Engineer: The target is a mobile element protein from Bifidobacterium.

Target sequence: MTGDDQTEQKYEGMTPLALPALLAQKLDVTEDDAPMLLALDLASARFRGQTNNPISLTTETVTLDAHGTRTLLLPFTPLVDVQALAVGGVTYGPGGFEWSAAGILRFPDPIADRWRTVELTCTHGYAEIPQDVQEAVLDQATAMYPVLSGNAYTSYTTGTESRSFNTQLQVGYSAQWSACVQKYRVTGSW

Starting binder: MSEKEKEVIKEIKKLLKARPELLSKMKLEIYDVLVDLQDGAIKDPDEALEMAKNIIKRWKIYKQ

Modelled complex:
Amino acid sequence: MTGDDQTEQKYEGMTPLALPALLAQKLDVTEDDAPMLLALDLASARFRGQTNNPISLTTETVTLDAHGTRTLLLPFTPLVDVQALAVGGVTYGPGGFEWSAAGILRFPDPIADRWRTVELTCTHGYAEIPQDVQEAVLDQATAMYPVLSGNAYTSYTTGTESRSFNTQLQVGYSAQWSACVQKYRVTGSW
Amino acid sequence: MSEKEKEVIKEIKKLLKARPELLSKMKLEIYDVLVDLQDGAIKDPDEALEMAKNIIKRWKIYKQ
């Protein structure tokens, strides 16, 4: 799927994927701590970027390609509701197609293979963020916090000789993080 | 860590915090520059600062 340059804005304005109160408690800071809030924002953005899935309940209108088949895979899951669908300017009513929570549309006849011909207004995502997502995001934000707050220095003293630090969390991702990303990653993403 | 490195880290943090309207992807790119400077993957603080400024400049073009 083309259009990656425009996907950079699709998750903006979304709520954090974990509760600020929980991160604040974990870090022993107030809920209005600016580095903590930024860490939570960044960790949420990283999870959304790596899964290519907004996760949070969202209603939006998207333009999609059709591929000459009766089935169209959506770039997000789960699908909760479809408010409007048009293909090639032709509006489809509720009985004119089927859809599933897996993010699949199914048509009675093949949809012509055309670029940007599907206009879909729908609701997708989770009203309540899954617990494993919240935990992954909290762990990632915890690792980001020292970098943002200035406390990273405590690992890593004087001079340029060595910086022994949270290398595992700053350089790579835990197996738990990677498994969670894989679980929620949108298949067939563009 | 040198005094110049410390000043660049402060400046990059200011860039990251000053613009709440910045796209999350841009904030994350700037965060990654900050990590790379602190862990030694980027050795020249002036290079890190230029990278952070260029990220912001690129996104300002897109916001029009």

Analyst: All structures and binding effects discussed here are computed predictions, not experimental measurements.

Engineer: What does K17F do in the binder's first helix?

Analyst: Predicted affinity increases greatly. K17 only grazes target P35, whereas F17 rests against target A34, P35 and L38, and the binder shifts. An aromatic ring probably suits this nonpolar patch better than a charged lysine. This variant becomes the template, the design that further changes build on.

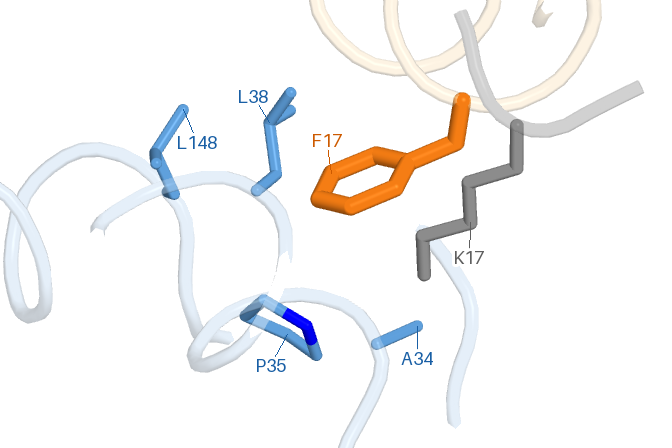
Binder change K17F near target A34, P35 and L38, with the old side chain gray, the new one orange and target residues blue. Only one of the repeated predictions is pictured each time, with dashes for its possible hydrogen bonds; the description keeps to bonds found in a majority of the models.

Engineer: How about L34F+V35M in the second helix?

Analyst: The pair is predicted to be very damaging. Binder L34 and V35 both contact target V147 in the template, but the variant cannot be placed reliably. Larger side chains may crowd this spot, though neither change can be blamed individually.

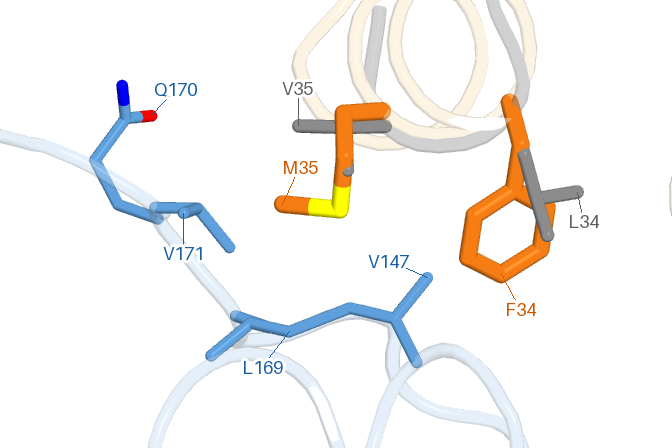
L34F+V35M laid onto the template's pose, beside target V147, L169, Q170 and V171.

Engineer: And K27R, which keeps a positive charge in that helix?

Analyst: Predicted affinity decreases. K27 forms a salt bridge with target D41, while R27 lies against target L38 instead, and binder K13 loses contact with target L148. Arginine's broader tip may fit differently despite carrying the same charge.

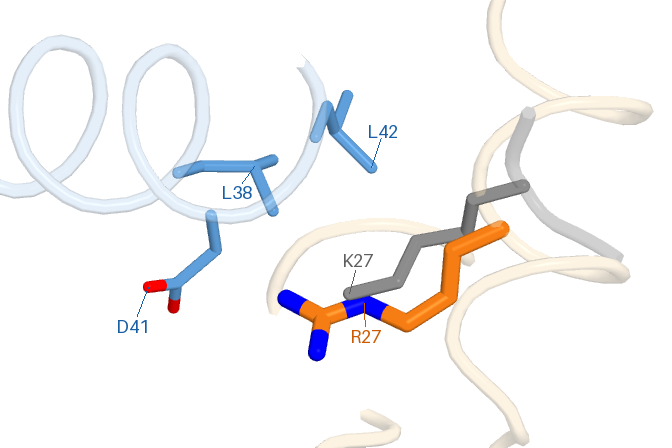
K27R with target L38, D41 and L42.

Engineer: What happens with K13Y+D32Q, in the first and second helices?

Analyst: Predicted affinity decreases sharply. K13 hydrogen-bonds to the backbone of target V147 and touches target L148; Y13 finds no lasting partner. D32's salt bridge to target R46 disappears, and Q32 meets target R70 and R106 in a different pose. That charge pair may help orient the binder, but the two changes cannot be separated.

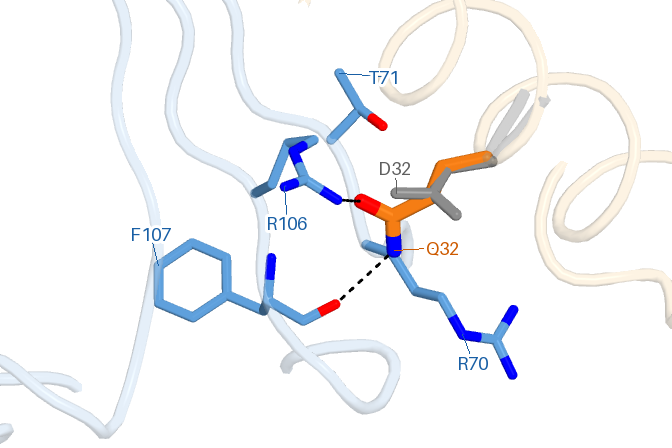
D32Q near target R70 and R106, with the old binder laid onto the new pose.

Engineer: What about Y31V+Q38I, both in the second helix?

Analyst: It is predicted to be highly damaging. Y31 reaches target L42, M144, V147 and L148, while V31 merely brushes L42 and L148. The pose shifts, I38 sits closer to target V147 than Q38 does, and binder K27 gains target L42. These gains apparently cannot make up for the missing ring.

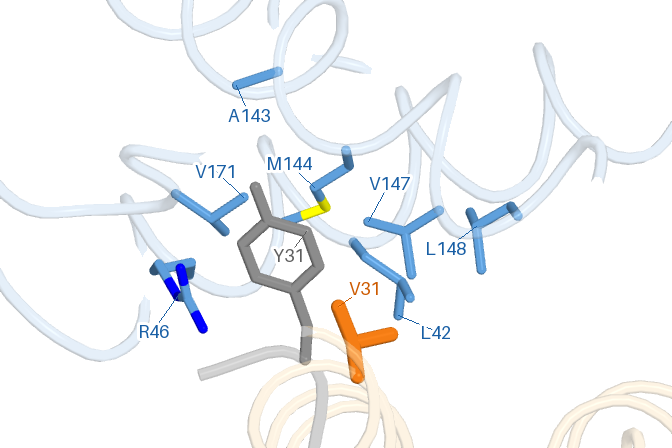
Y31V among target L42, M144, V147 and L148.

Engineer: How does K25R+V35G fare in the same helix?

Analyst: There is a large decrease in predicted affinity. In the template, K25 touches target E8 and V35 touches target V147; the variant has no dependable pose. Glycine removes a nonpolar side chain and tends to loosen helices, a plausible cause, although K25R may contribute.

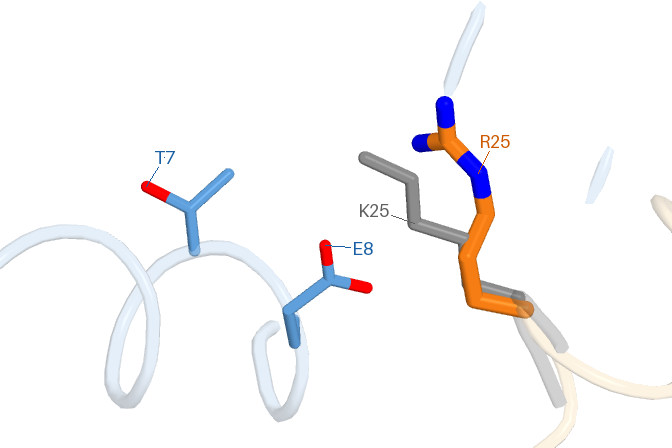
K25R near target T7 and E8, with the variant laid onto the template's pose.

Engineer: And M26Y+D39S, also in that helix?

Analyst: This is predicted to be advantageous and becomes the template. Binder position 26 skims target E8 with either residue. D39 has only a glancing contact with target Q170, whereas S39 settles against target F165. Elsewhere, binder E5 gains a salt bridge to target R163, and binder K27 and Q38 gain target L42 and F165, respectively. Binder L23 loses target E8, and binder L34 loses target V147. Removing a charge beside an aromatic ring may help, but neither change is tested alone.

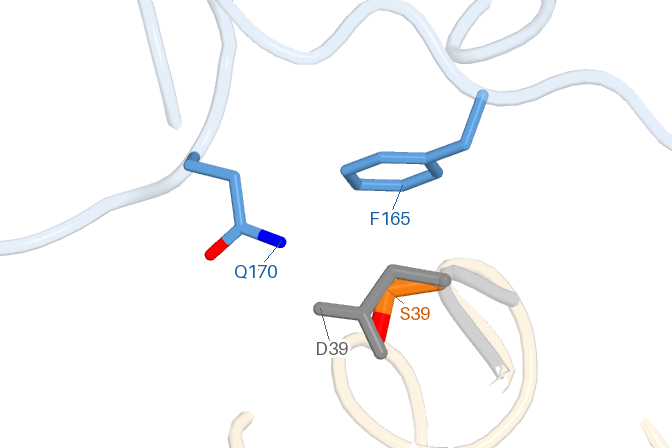
D39S near target F165 and Q170, with the old binder laid onto the new pose.

Engineer: What does Y31V do by itself on this template?

Analyst: Predicted affinity decreases steeply. Tyrosine's packing against target L42, M144, V147, L148 and V171 gives way to faint contacts. The binder shifts, losing its salt bridges to target D41 and R163, and a new hydrogen bond from binder K13 to the backbone of target S149 does not compensate. Valine is hydrophobic but seems too short to span this surface.

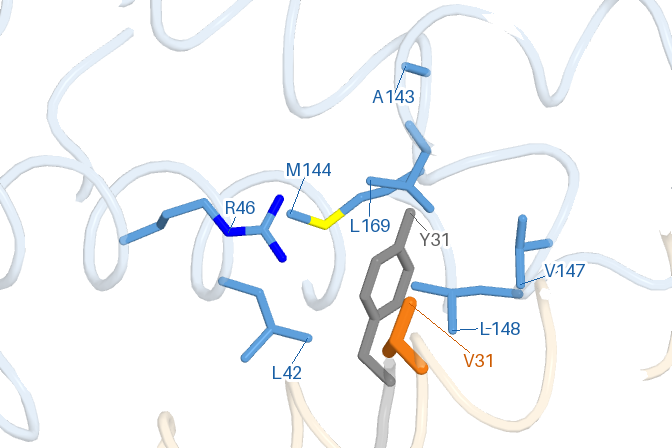
Y31V with target L42, M144, V147, L148 and L169.

Engineer: What about F17K, restoring the first helix's original lysine?

Analyst: The reversal is predicted to be severely damaging. F17 covers target A34, P35 and L38, while K17 holds no stable contact, and the salt bridges to target D41 and R163 also go. This supports the inference that the patch prefers a nonpolar partner.

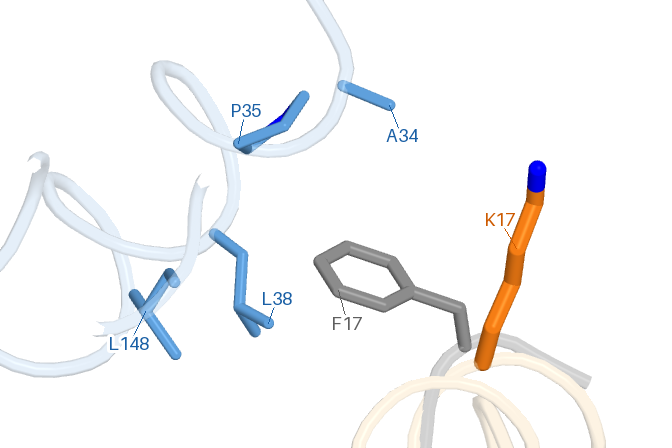
F17K beside target A34, P35 and L38.

Engineer: How does S39N compare, in the second helix?

Analyst: It is predicted to be tolerated, with about the same affinity, so the template keeps serine. N39 touches target V171 in place of F165, binder L34 regains target V147, and binder E5 loses target R163. Either small, neutral polar residue seems acceptable here.

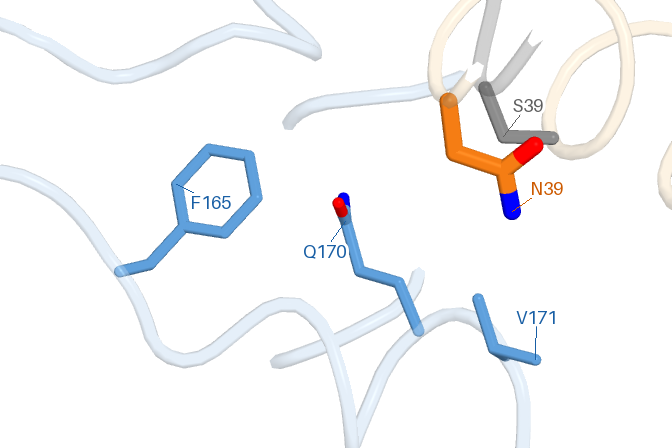
S39N near target F165, Q170 and V171.

Engineer: And L23K+Q38M, in the connecting loop and second helix?

Analyst: Predicted affinity is essentially unchanged, and the template stays. K23 gives up L23's contact with target E12, while M38 lies against target Y153 and F165 just as Q38 does. Binder S24 trades a hydrogen bond to target E12 for one to target D41. These positions may be permissive, or their effects may cancel.

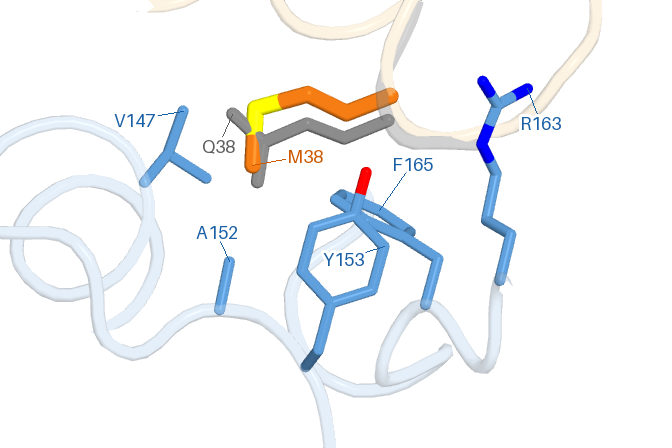
Q38M with target V147, Y153 and F165.

Engineer: What does V35I do in the second helix?

Analyst: It is predicted to be damaging. Both side chains contact target V147. Binder L34 gains that residue too, and binder E5 loses target R163, but the same exchange accompanies the tolerated S39N. The contacts therefore do not explain the decrease.

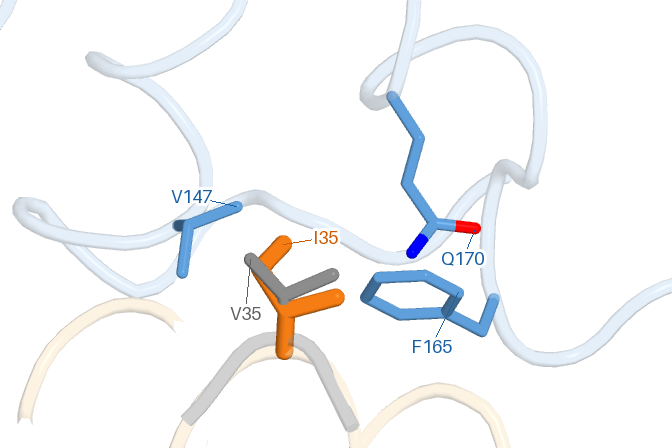
V35I near target V147, F165 and Q170.

Engineer: What about K13L in the first helix?

Analyst: Predicted affinity increases, making this the template. Both residues lean on target L148, but leucine offers a nonpolar surface without a charge, which probably suits that neighbor. The pose shifts: binder L34 regains target V147, while binder Y31 loses target L42. The salt bridges to target D41 and R163 also disappear, so neither looks indispensable.

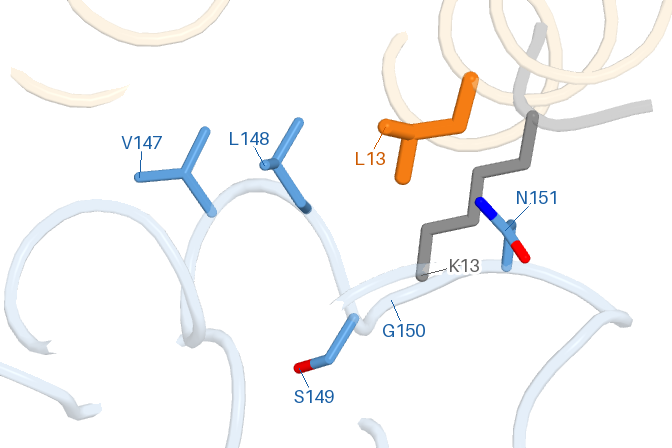
K13L beside target V147, L148 and S149.

Engineer: And I61E in the third helix?

Analyst: Predicted affinity stays about level, and the change is not kept. Neither residue makes a persistent contact with the target, which probably explains why a new charge is tolerated.

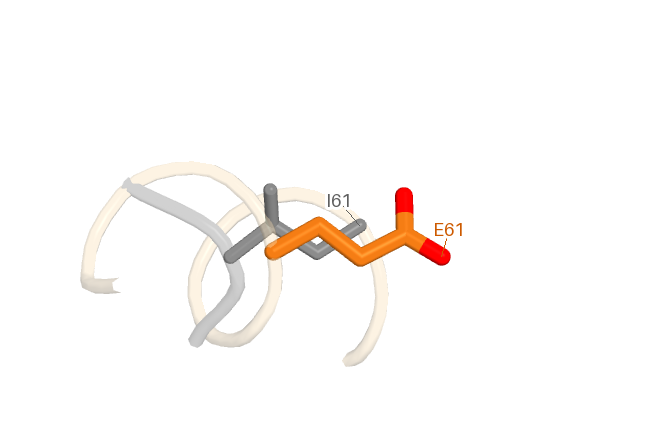
I61E, with no target residue close enough to be drawn.

Engineer: How does F17D fare in the first helix?

Analyst: It is predicted to be strongly damaging. The ring covering target A34, P35 and L38 is gone, and no trustworthy pose emerges. Together with F17K, this suggests that neither charge can substitute for the ring's nonpolar packing.

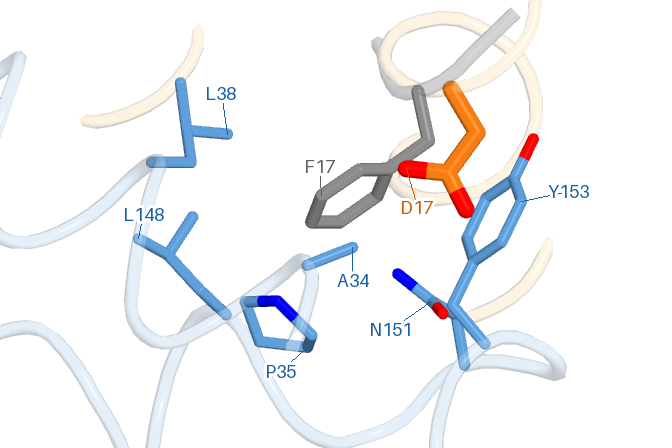
F17D laid onto the template's pose, near target A34, P35 and L38.

Engineer: What happens with L34D in the second helix?

Analyst: Predicted affinity decreases greatly. L34 sits against target V147, whereas the variant's placement is too uncertain to assign contacts. Putting a carboxylate beside valine would be costly, and aspartate may also weaken the binder's helix.

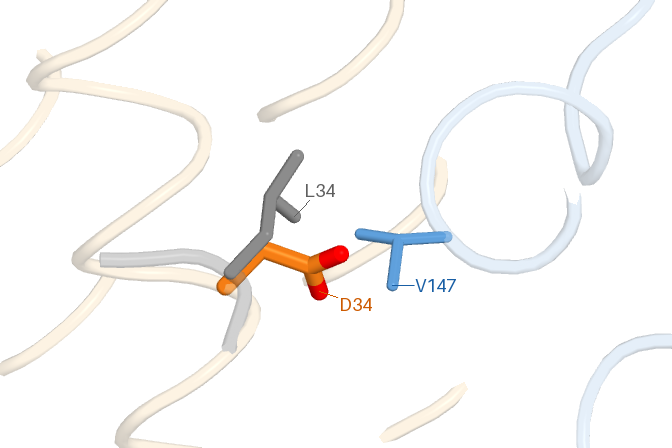
L34D laid onto the template's pose, beside target V147.

Engineer: Which design is best overall?

Analyst: The one carrying K13L+K17F+M26Y+D39S. Its predicted affinity is far above the starting binder's, and its interface is modelled with confidence.

Final binder: MSEKEKEVIKEILKLLFARPELLSKYKLEIYDVLVDLQSGAIKDPDEALEMAKNIIKRWKIYKQ

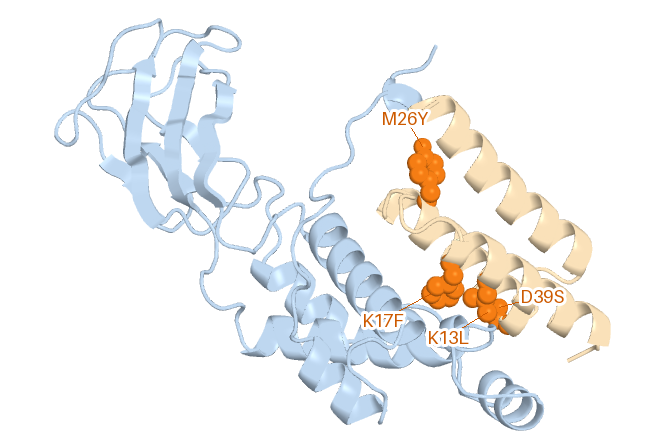
The final complex, with the target pale blue, the binder pale orange and side chains that differ from the start as orange spheres.

Engineer: What does this target want from a binder?

Analyst: The predictions favor nonpolar coverage of the target's helices. In the binder's first helix, that means an aromatic F17 against target A34, P35 and L38, and leucine at 13 against target L148. In the second, it means a large ring at 31 across target M144, V147 and L148, with binder L34 and V35 beside target V147.

Around these, binder D32 pairs with target R46, and binder S24 hydrogen-bonds to target E12. Binder L16 and L28 add packing, though none of these four is tested alone. Lysine is favored over arginine at binder position 27, serine and asparagine both serve at 39, and 61 accepts a charge.

The predictions argue against charge at binder position 17, aspartate at 34, shrinking 31 to valine, and enlarging 35 even to isoleucine.